The chemical problem at this site is how to cover a patchwork of greasy side chains, hydroxyls, carboxylates and exposed backbone without stranding polar groups away from water. The target is an archaeal protein of the proteasome assembly chaperone family, and the binder is a 63-residue minibinder that meets it with an N-terminal loop and two helices. Every structure and binding outcome here comes from computational prediction, with nothing measured.

Target sequence: MARMAEVEIRTFKDVDLRGGTIVAAFPSVGLVSTIASTYLISTMQADQVCALESDDYPSLSMIYAKKPKFPARVYALRESKLAIFICEVPLPTRAHRPTAHALLRWAQSHGVRQIVPLEGLPVERAATTEEPAVWGVGSTDRAREELDRRGIPQLETGMIAGVTGVLLNEGRWRNFDVIALLAEARPEMPDALSAVVLTRRLDVLLPELDVDLGPLEEQAKALEGHLQRLKQQAKPVVAPEPGTAAMYL

Starting design, the first incumbent: KKYRSKEEVRKNLKEELEVAIAMRETIYEYFKDSGDKEEYEAMLEYVEKKIIALKILYKLTDF

A model of the two together, with the target as the first chain:
Amino acid sequence: MARMAEVEIRTFKDVDLRGGTIVAAFPSVGLVSTIASTYLISTMQADQVCALESDDYPSLSMIYAKKPKFPARVYALRESKLAIFICEVPLPTRAHRPTAHALLRWAQSHGVRQIVPLEGLPVERAATTEEPAVWGVGSTDRAREELDRRGIPQLETGMIAGVTGVLLNEGRWRNFDVIALLAEARPEMPDALSAVVLTRRLDVLLPELDVDLGPLEEQAKALEGHLQRLKQQAKPVVAPEPGTAAMYL
Amino acid sequence: KKYRSKEEVRKNLKEELEVAIAMRETIYEYFKDSGDKEEYEAMLEYVEKKIIALKILYKLTDF
Repeated sequence: MARMAEVEIRTFKDVDLRGGTIVAAFPSVGLVSTIASTYLISTMQADQVCALESDDYPSLSMIYAKKPKFPARVYALRESKLAIFICEVPLPTRAHRPTAHALLRWAQSHGVRQIVPLEGLPVERAATTEEPAVWGVGSTDRAREELDRRGIPQLETGMIAGVTGVLLNEGRWRNFDVIALLAEARPEMPDALSAVVLTRRLDVLLPELDVDLGPLEEQAKALEGHLQRLKQQAKPVVAPEPGTAAMYL
Repeated sequence: KKYRSKEEVRKNLKEELEVAIAMRETIYEYFKDSGDKEEYEAMLEYVEKKIIALKILYKLTDF
């Protein structure tokens, strides 16, 4: 019985994205897309170029420096043909398909070459000292060849829901390149380590991004080391050492 | 100039954090009784995690 409302795109600033890329960072498992996009937008020069709006979107206005902003927005990175789409709240399920269609239409109308959705792939625990895996999924032969050329392993079998899933299907149908990057992530926490690895693979796919990940990686590794020590302390309960139980998060 | 100054990054992340905290309060006060419990819970869970993520990112600007 629920009806899907159309998604309107409201352009604030013309931008030349012909042959360029849109990185789509919707709320995701482990907040990996949110961490990646926030890092990029906060550290790089970017201008808001459009917003998305729908009757199905939450009734919110974000106030930044006295200015109201739509929760769903697109930023263009200066000196590049890169744009980043963000959404500051999770969208209801009924909004996912219309949002994907609107984003794809906007990309096509601006001559954009590809859309790169960022996602988290839930894992029960990335319980290794090694980095989380990042997988690619391409909508077209061209997209899958690009993943191979960049050395990004492709997901063989699975299911991708939400805006990203619709983008992949529509990209295949319309022969439009959609390259989804899926980082294994822990759903119970913001997974900064997974976000670093995701952003690094994004930089490999889009070398013009040229992002400095050093600061983010340092923080993510420090957090991961702390969590590992807490995990080891919780397993054996023989006799508590003084001070060890007091340092739980 | 491709990158923002460290001072500008710190200001931007502080604003993001303040907006996220305000959003959490708005979700609790405005959306809690709006009729869609699952939508409310999803928004609240996400915002709580986003606040944590923004605190992690904000620490990047500490020396």

The first design carries Y3F, and it ties with the incumbent on predicted affinity. In the binder's N-terminal loop, Y3 rests on target M44 and hydrogen bonds to the backbone of target D210. Phenylalanine keeps the packing but has no hydroxyl for the bond, which suggests that the bond adds little here. The incumbent stays.

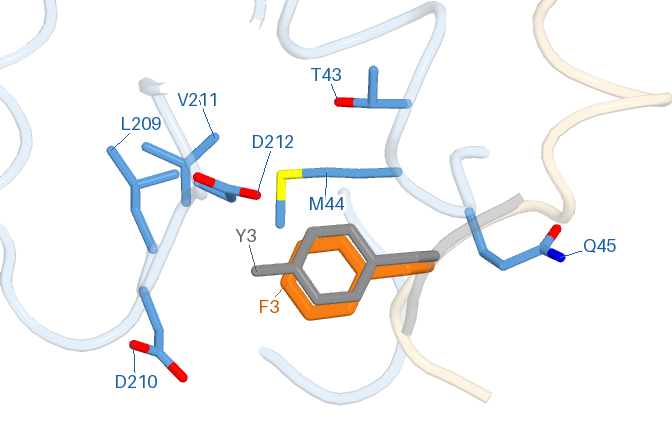
Y3F beside target M44, D210 and V211, with the old side chain in gray, the new one in orange and target residues in blue. Each close-up shows one of several predicted models, with close polar atoms joined by dashes; the text counts only contacts that most of the models share.

With L13T, predicted binding worsens. L13, in the binder's first helix, lies against target S42, whereas threonine finds no steady partner. The second helix picks up contacts, but binder V9 leaves target S42 and binder K50 leaves target T34. Leucine's reach probably helps seat the first helix, and it is kept.

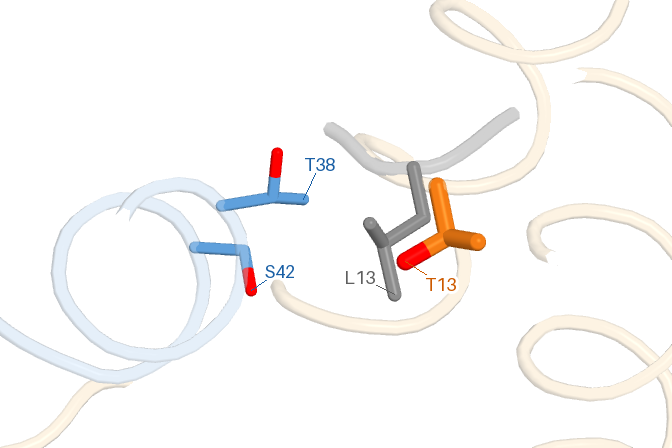
L13T with target T38 and S42.

V19A leaves modelled affinity diminished versus the incumbent. V19, further along the first helix, spans target M62 and Y64, while alanine reaches only Y64. The binder also shifts, and its L60 parts from target Y39 and P215. The valine methyls appear to fill a hydrophobic space that helps set the pose. The edit is dropped.

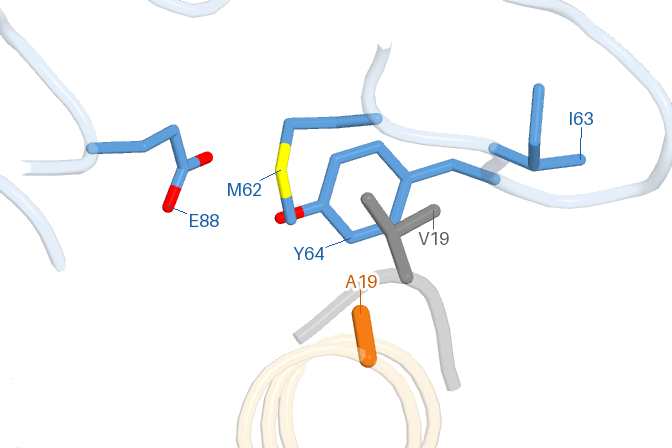
V19A with target M62 and Y64.

Predicted affinity for the L57G design goes down. L57, in the binder's second helix, covers target T38 and Y39; glycine only grazes target Q219. New hydrogen bonds form elsewhere, but binder L60 again loses target Y39 and P215. Lost nonpolar surface is a likely cause, and glycine's poor helix propensity may add to it. Leucine stays.

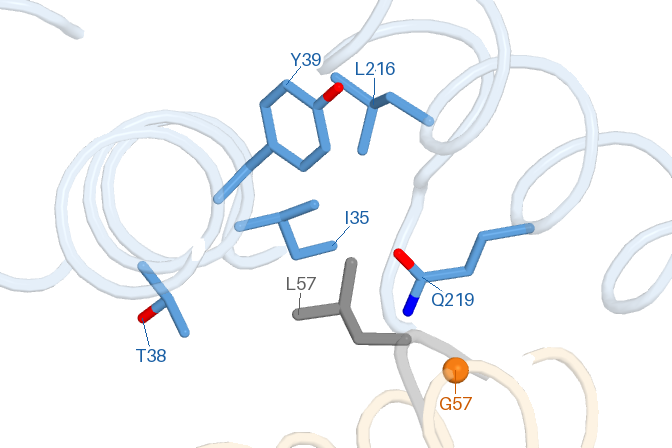
L57G with target T38, Y39 and Q219.

Against the incumbent, the V9T design ties on computed affinity. V9, early in the first helix, sits on target S42 and T43. Threonine has nearly the same branched shape, keeps both contacts and adds a hydrogen bond to the S42 backbone. That bond may only repay the cost of taking a hydroxyl out of water. The edit is not carried forward.

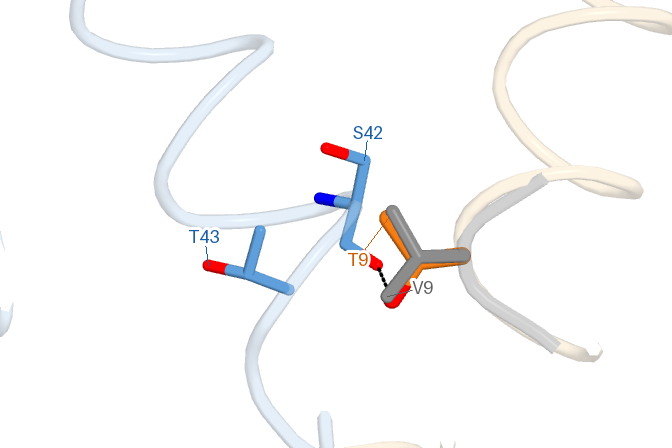
V9T with target S42 and T43.

Predicted binding with Y46R worsens sharply. From the second helix, Y46 nestles among target P27, L31, V89 and P90 and hydrogen bonds to target T34. Arginine keeps P27, P90 and the T34 bond, and adds bonds to the backbone of target C87 and E88, yet gives up L31 and V89. The inference is that this nonpolar pocket suits an aromatic ring, and that extra hydrogen bonds cannot pay for burying a charge there. Tyrosine stays.

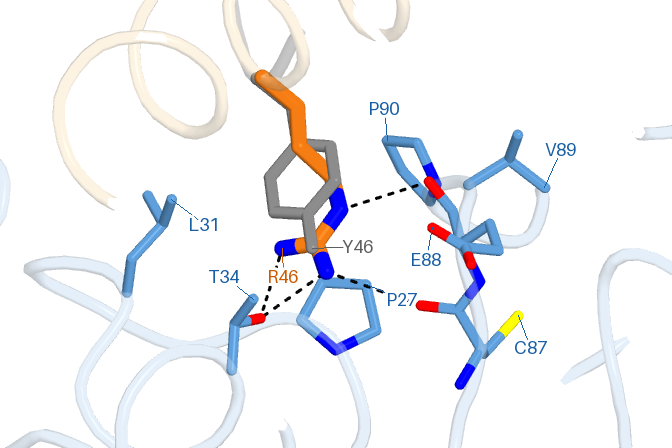
Y46R among target P27, L31, T34, C87, E88, V89 and P90.

With K2Y, expected affinity is diminished. Both residues pair their backbone with that of target Q45, but the lysine also hydrogen bonds to the backbone of target E208 and L209. Tyrosine leans on target E79 instead. An ammonium group on a flexible chain suits exposed carbonyls, so the binder's loop probably loses a useful tether. The incumbent stands.

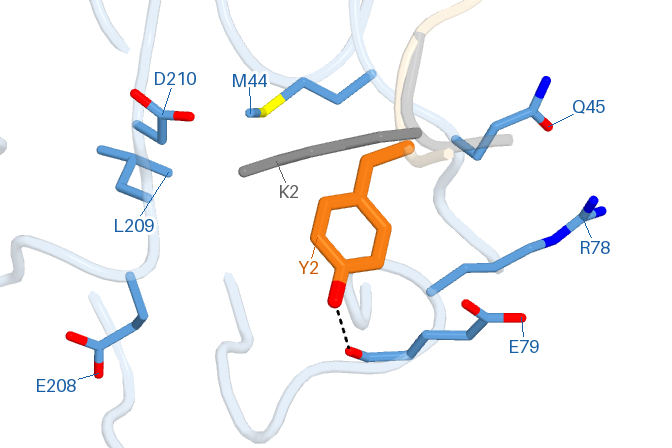
K2Y with target Q45, E79, E208 and L209.

Predicted affinity for the K49M design stays about the same. K49, in the second helix, runs along target L31, E188 and P190 and hydrogen bonds to the backbone of target P187. Methionine loses that bond and E188, but keeps L31 and P190 and adds target M189. A long nonpolar chain seems able to stand in for lysine, although the incumbent keeps K49.

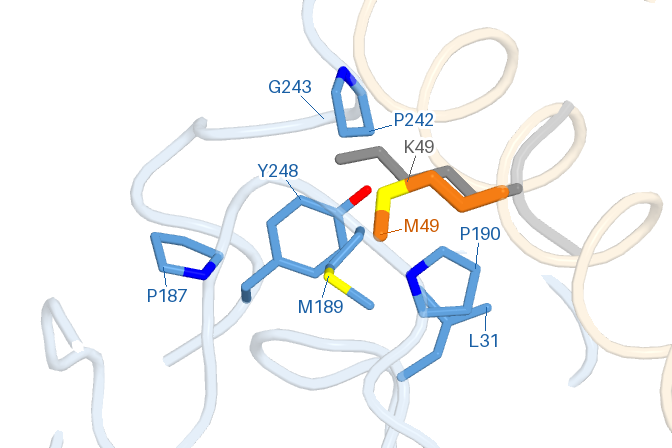
K49M with target L31, P187, M189 and P190.

The K1H design ties with the incumbent on modelled affinity. The binder's first residue only brushes target Q45 as lysine, and target Q45 and E79 as histidine. Neither engages firmly, which probably explains the indifference. The edit is set aside.

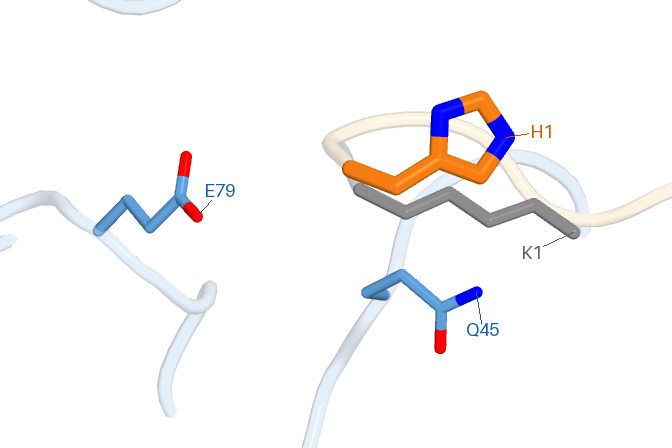
K1H with target Q45 and E79.

Computed binding with V9S worsens. Serine makes the same hydrogen bond to the target S42 backbone that threonine does, but it packs only against target T43, and distant binder L60 loses target Y39 and P215. Since threonine ties and serine falls behind, the branched shape seems to matter more than the bond. V9 remains.

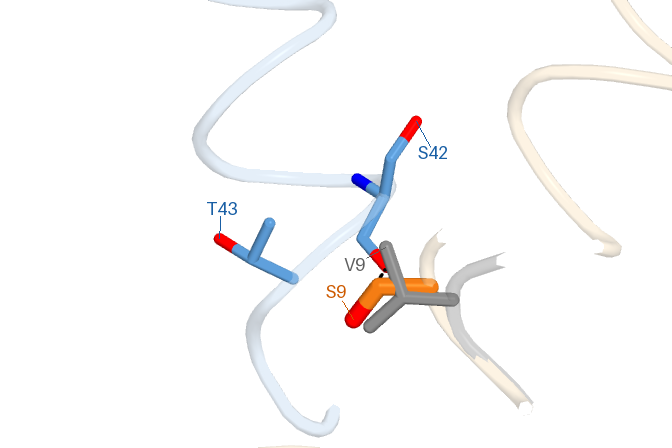
V9S with target S42 and T43.

K49A leaves predicted affinity diminished versus the incumbent. Alanine still touches target L31 but cannot reach target P187, E188 or P190. Methionine also lacks the charge and the P187 bond and yet ties, so the likelier loss is the length needed to lie across P190. The edit is dropped.

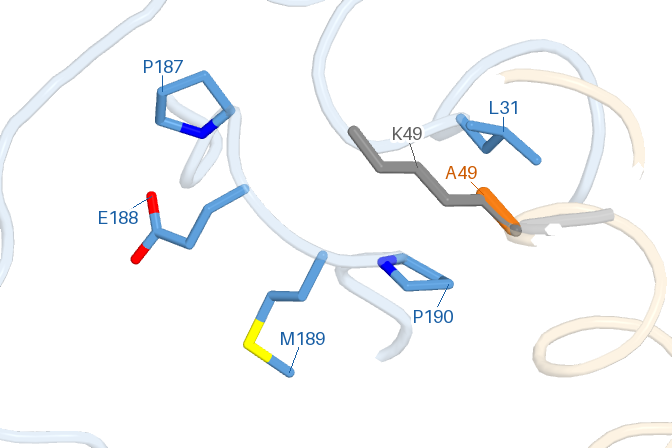
K49A with target L31, P187, E188 and P190.

Predicted affinity for the M43V design goes down. Binder M43, in the second helix, reaches target P58, while the shorter valine meets target V89 instead. Binder F31 comes off target L60, and binder L60 comes off target Y39 and P215, with some new contacts forming elsewhere. Methionine's unbranched length probably bridges to the target's P58 loop better, and it is kept.

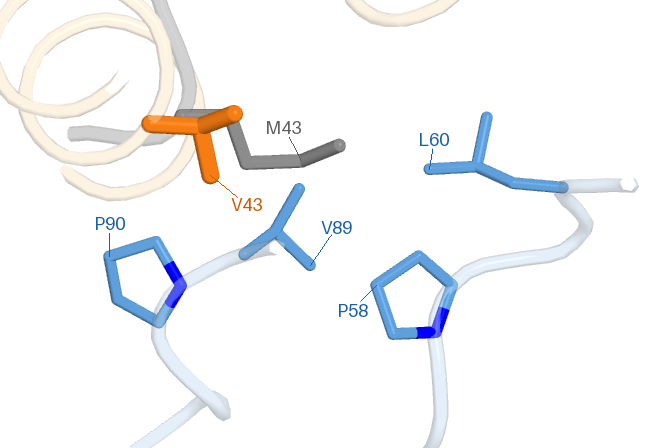
M43V with target P58, L60, V89 and P90.

Against the incumbent, the E16F design wins on predicted affinity. E16, in the first helix, packs only against target Y64; phenylalanine bridges Y64 and target T38. Binder N12 now meets target S42 and bonds to its backbone, and binder A53 reaches target P190, although binder V9 leaves S42 and binder M23 leaves target M62. A ring plausibly fills this gap at a lower desolvation cost than a carboxylate. The E16F design becomes the incumbent.

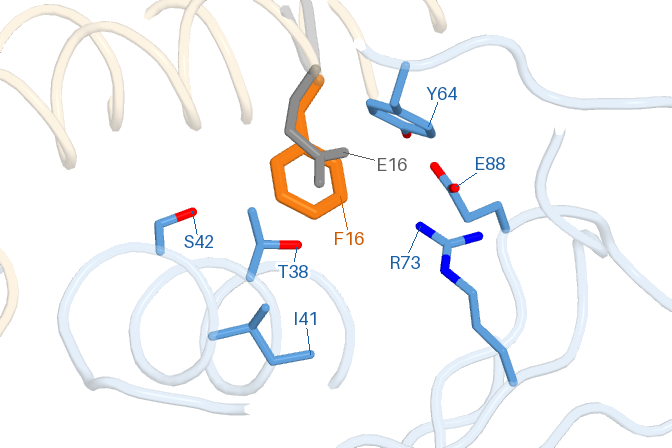
E16F with target T38, S42 and Y64.

With V9T, now on top of E16F, predicted binding holds. Valine here touches only target T43, and threonine restores packing against target S42 while bonding to its backbone. Elsewhere, binder E39 loses target P92 and a salt bridge to target R94, and binder L57 loses target I35. Gains and losses may cancel, and valine stays.

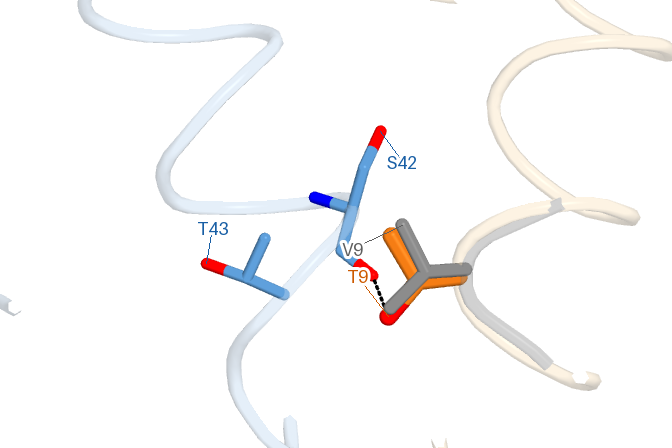
V9T beside target S42 and T43.

With F16Q, modelled affinity is greatly diminished. Glutamine only skims target T38, S42 and Y64, and binder N12 loses its bond to the S42 backbone. Because neutral glutamine and charged glutamate both trail phenylalanine, removing the charge is unlikely to be the whole benefit of E16F. The ring's broad nonpolar face is the better explanation, and F16 is kept.

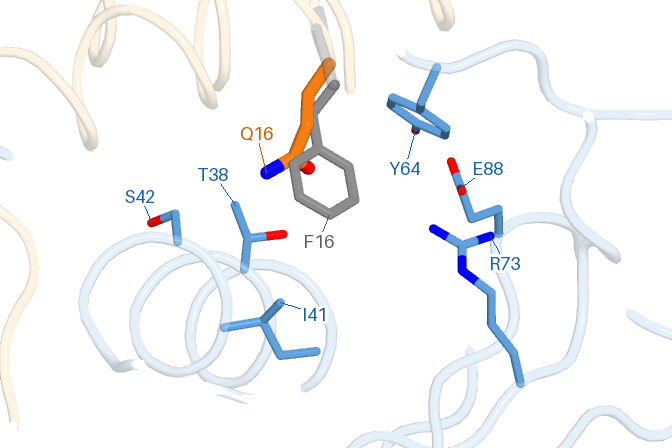
F16Q with target T38, S42 and Y64.

Predicted affinity for Y3F, this time alongside F16, goes up. The ring again keeps target M44 and forfeits the bond to target D210, but now it also reaches target V211. Binder V9 regains target S42, binder L60 trades target Y39 for A220, and binder T61 takes up Y39, while binder L57 leaves target T38. The added nonpolar contact and this resettling may account for the gain. The same edit only ties in the starting design, so its value seems to depend on F16, though the contacts do not show how. The edit is carried forward.

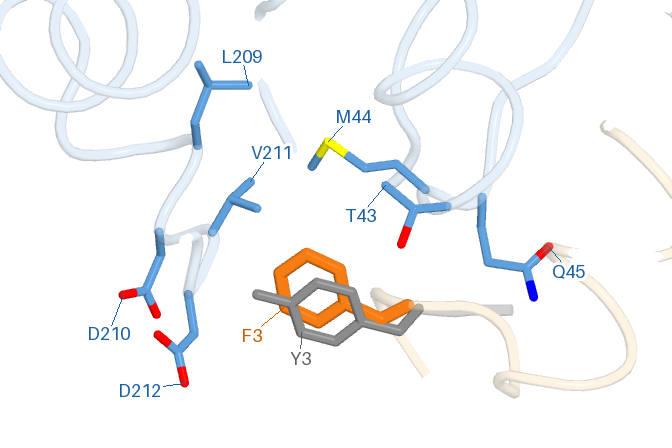
Y3F with target M44, D210 and V211.

The best design overall combines Y3F and E16F. Its predicted binding is far better than that of the starting design, and its interface is modelled with confidence.

Final sequence: KKFRSKEEVRKNLKEFLEVAIAMRETIYEYFKDSGDKEEYEAMLEYVEKKIIALKILYKLTDF

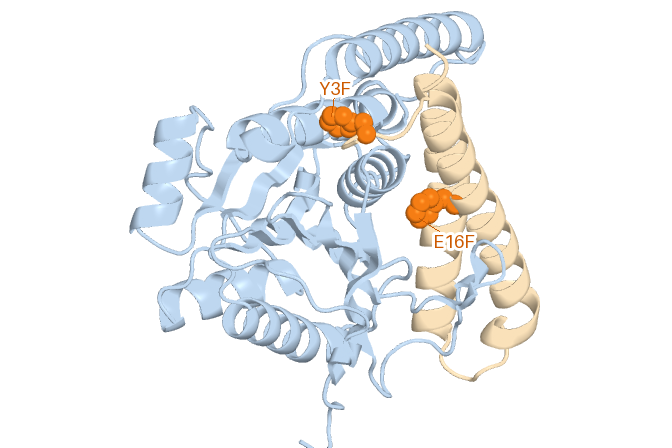
The whole final complex, with the target in pale blue, the binder in pale orange and the Y3F and E16F side chains as orange spheres.

The predictions favor, above all, two aromatic anchors on the binder: F16 between target T38 and Y64, and Y46 in the pocket of target P27, L31, V89 and P90, with a hydrogen bond to target T34. Around them they favor nonpolar side chains large enough to reach the target, namely binder L13, V19, M43 and L57. Binder position 49 does best with a long chain, either lysine or methionine, and position 9 with a branched one, either valine or threonine. In the binder's loop, they favor K2 for bonding to the target backbone and, once F16 is present, F3 against target M44 and V211, while position 1 accepts lysine or histidine.

The predictions argue against shortening the packing side chains, and most strongly against replacing the anchors with flexible polar residues such as glutamine at 16 or arginine at 46. On this surface, an added hydrogen bond is not expected to make up for lost nonpolar packing.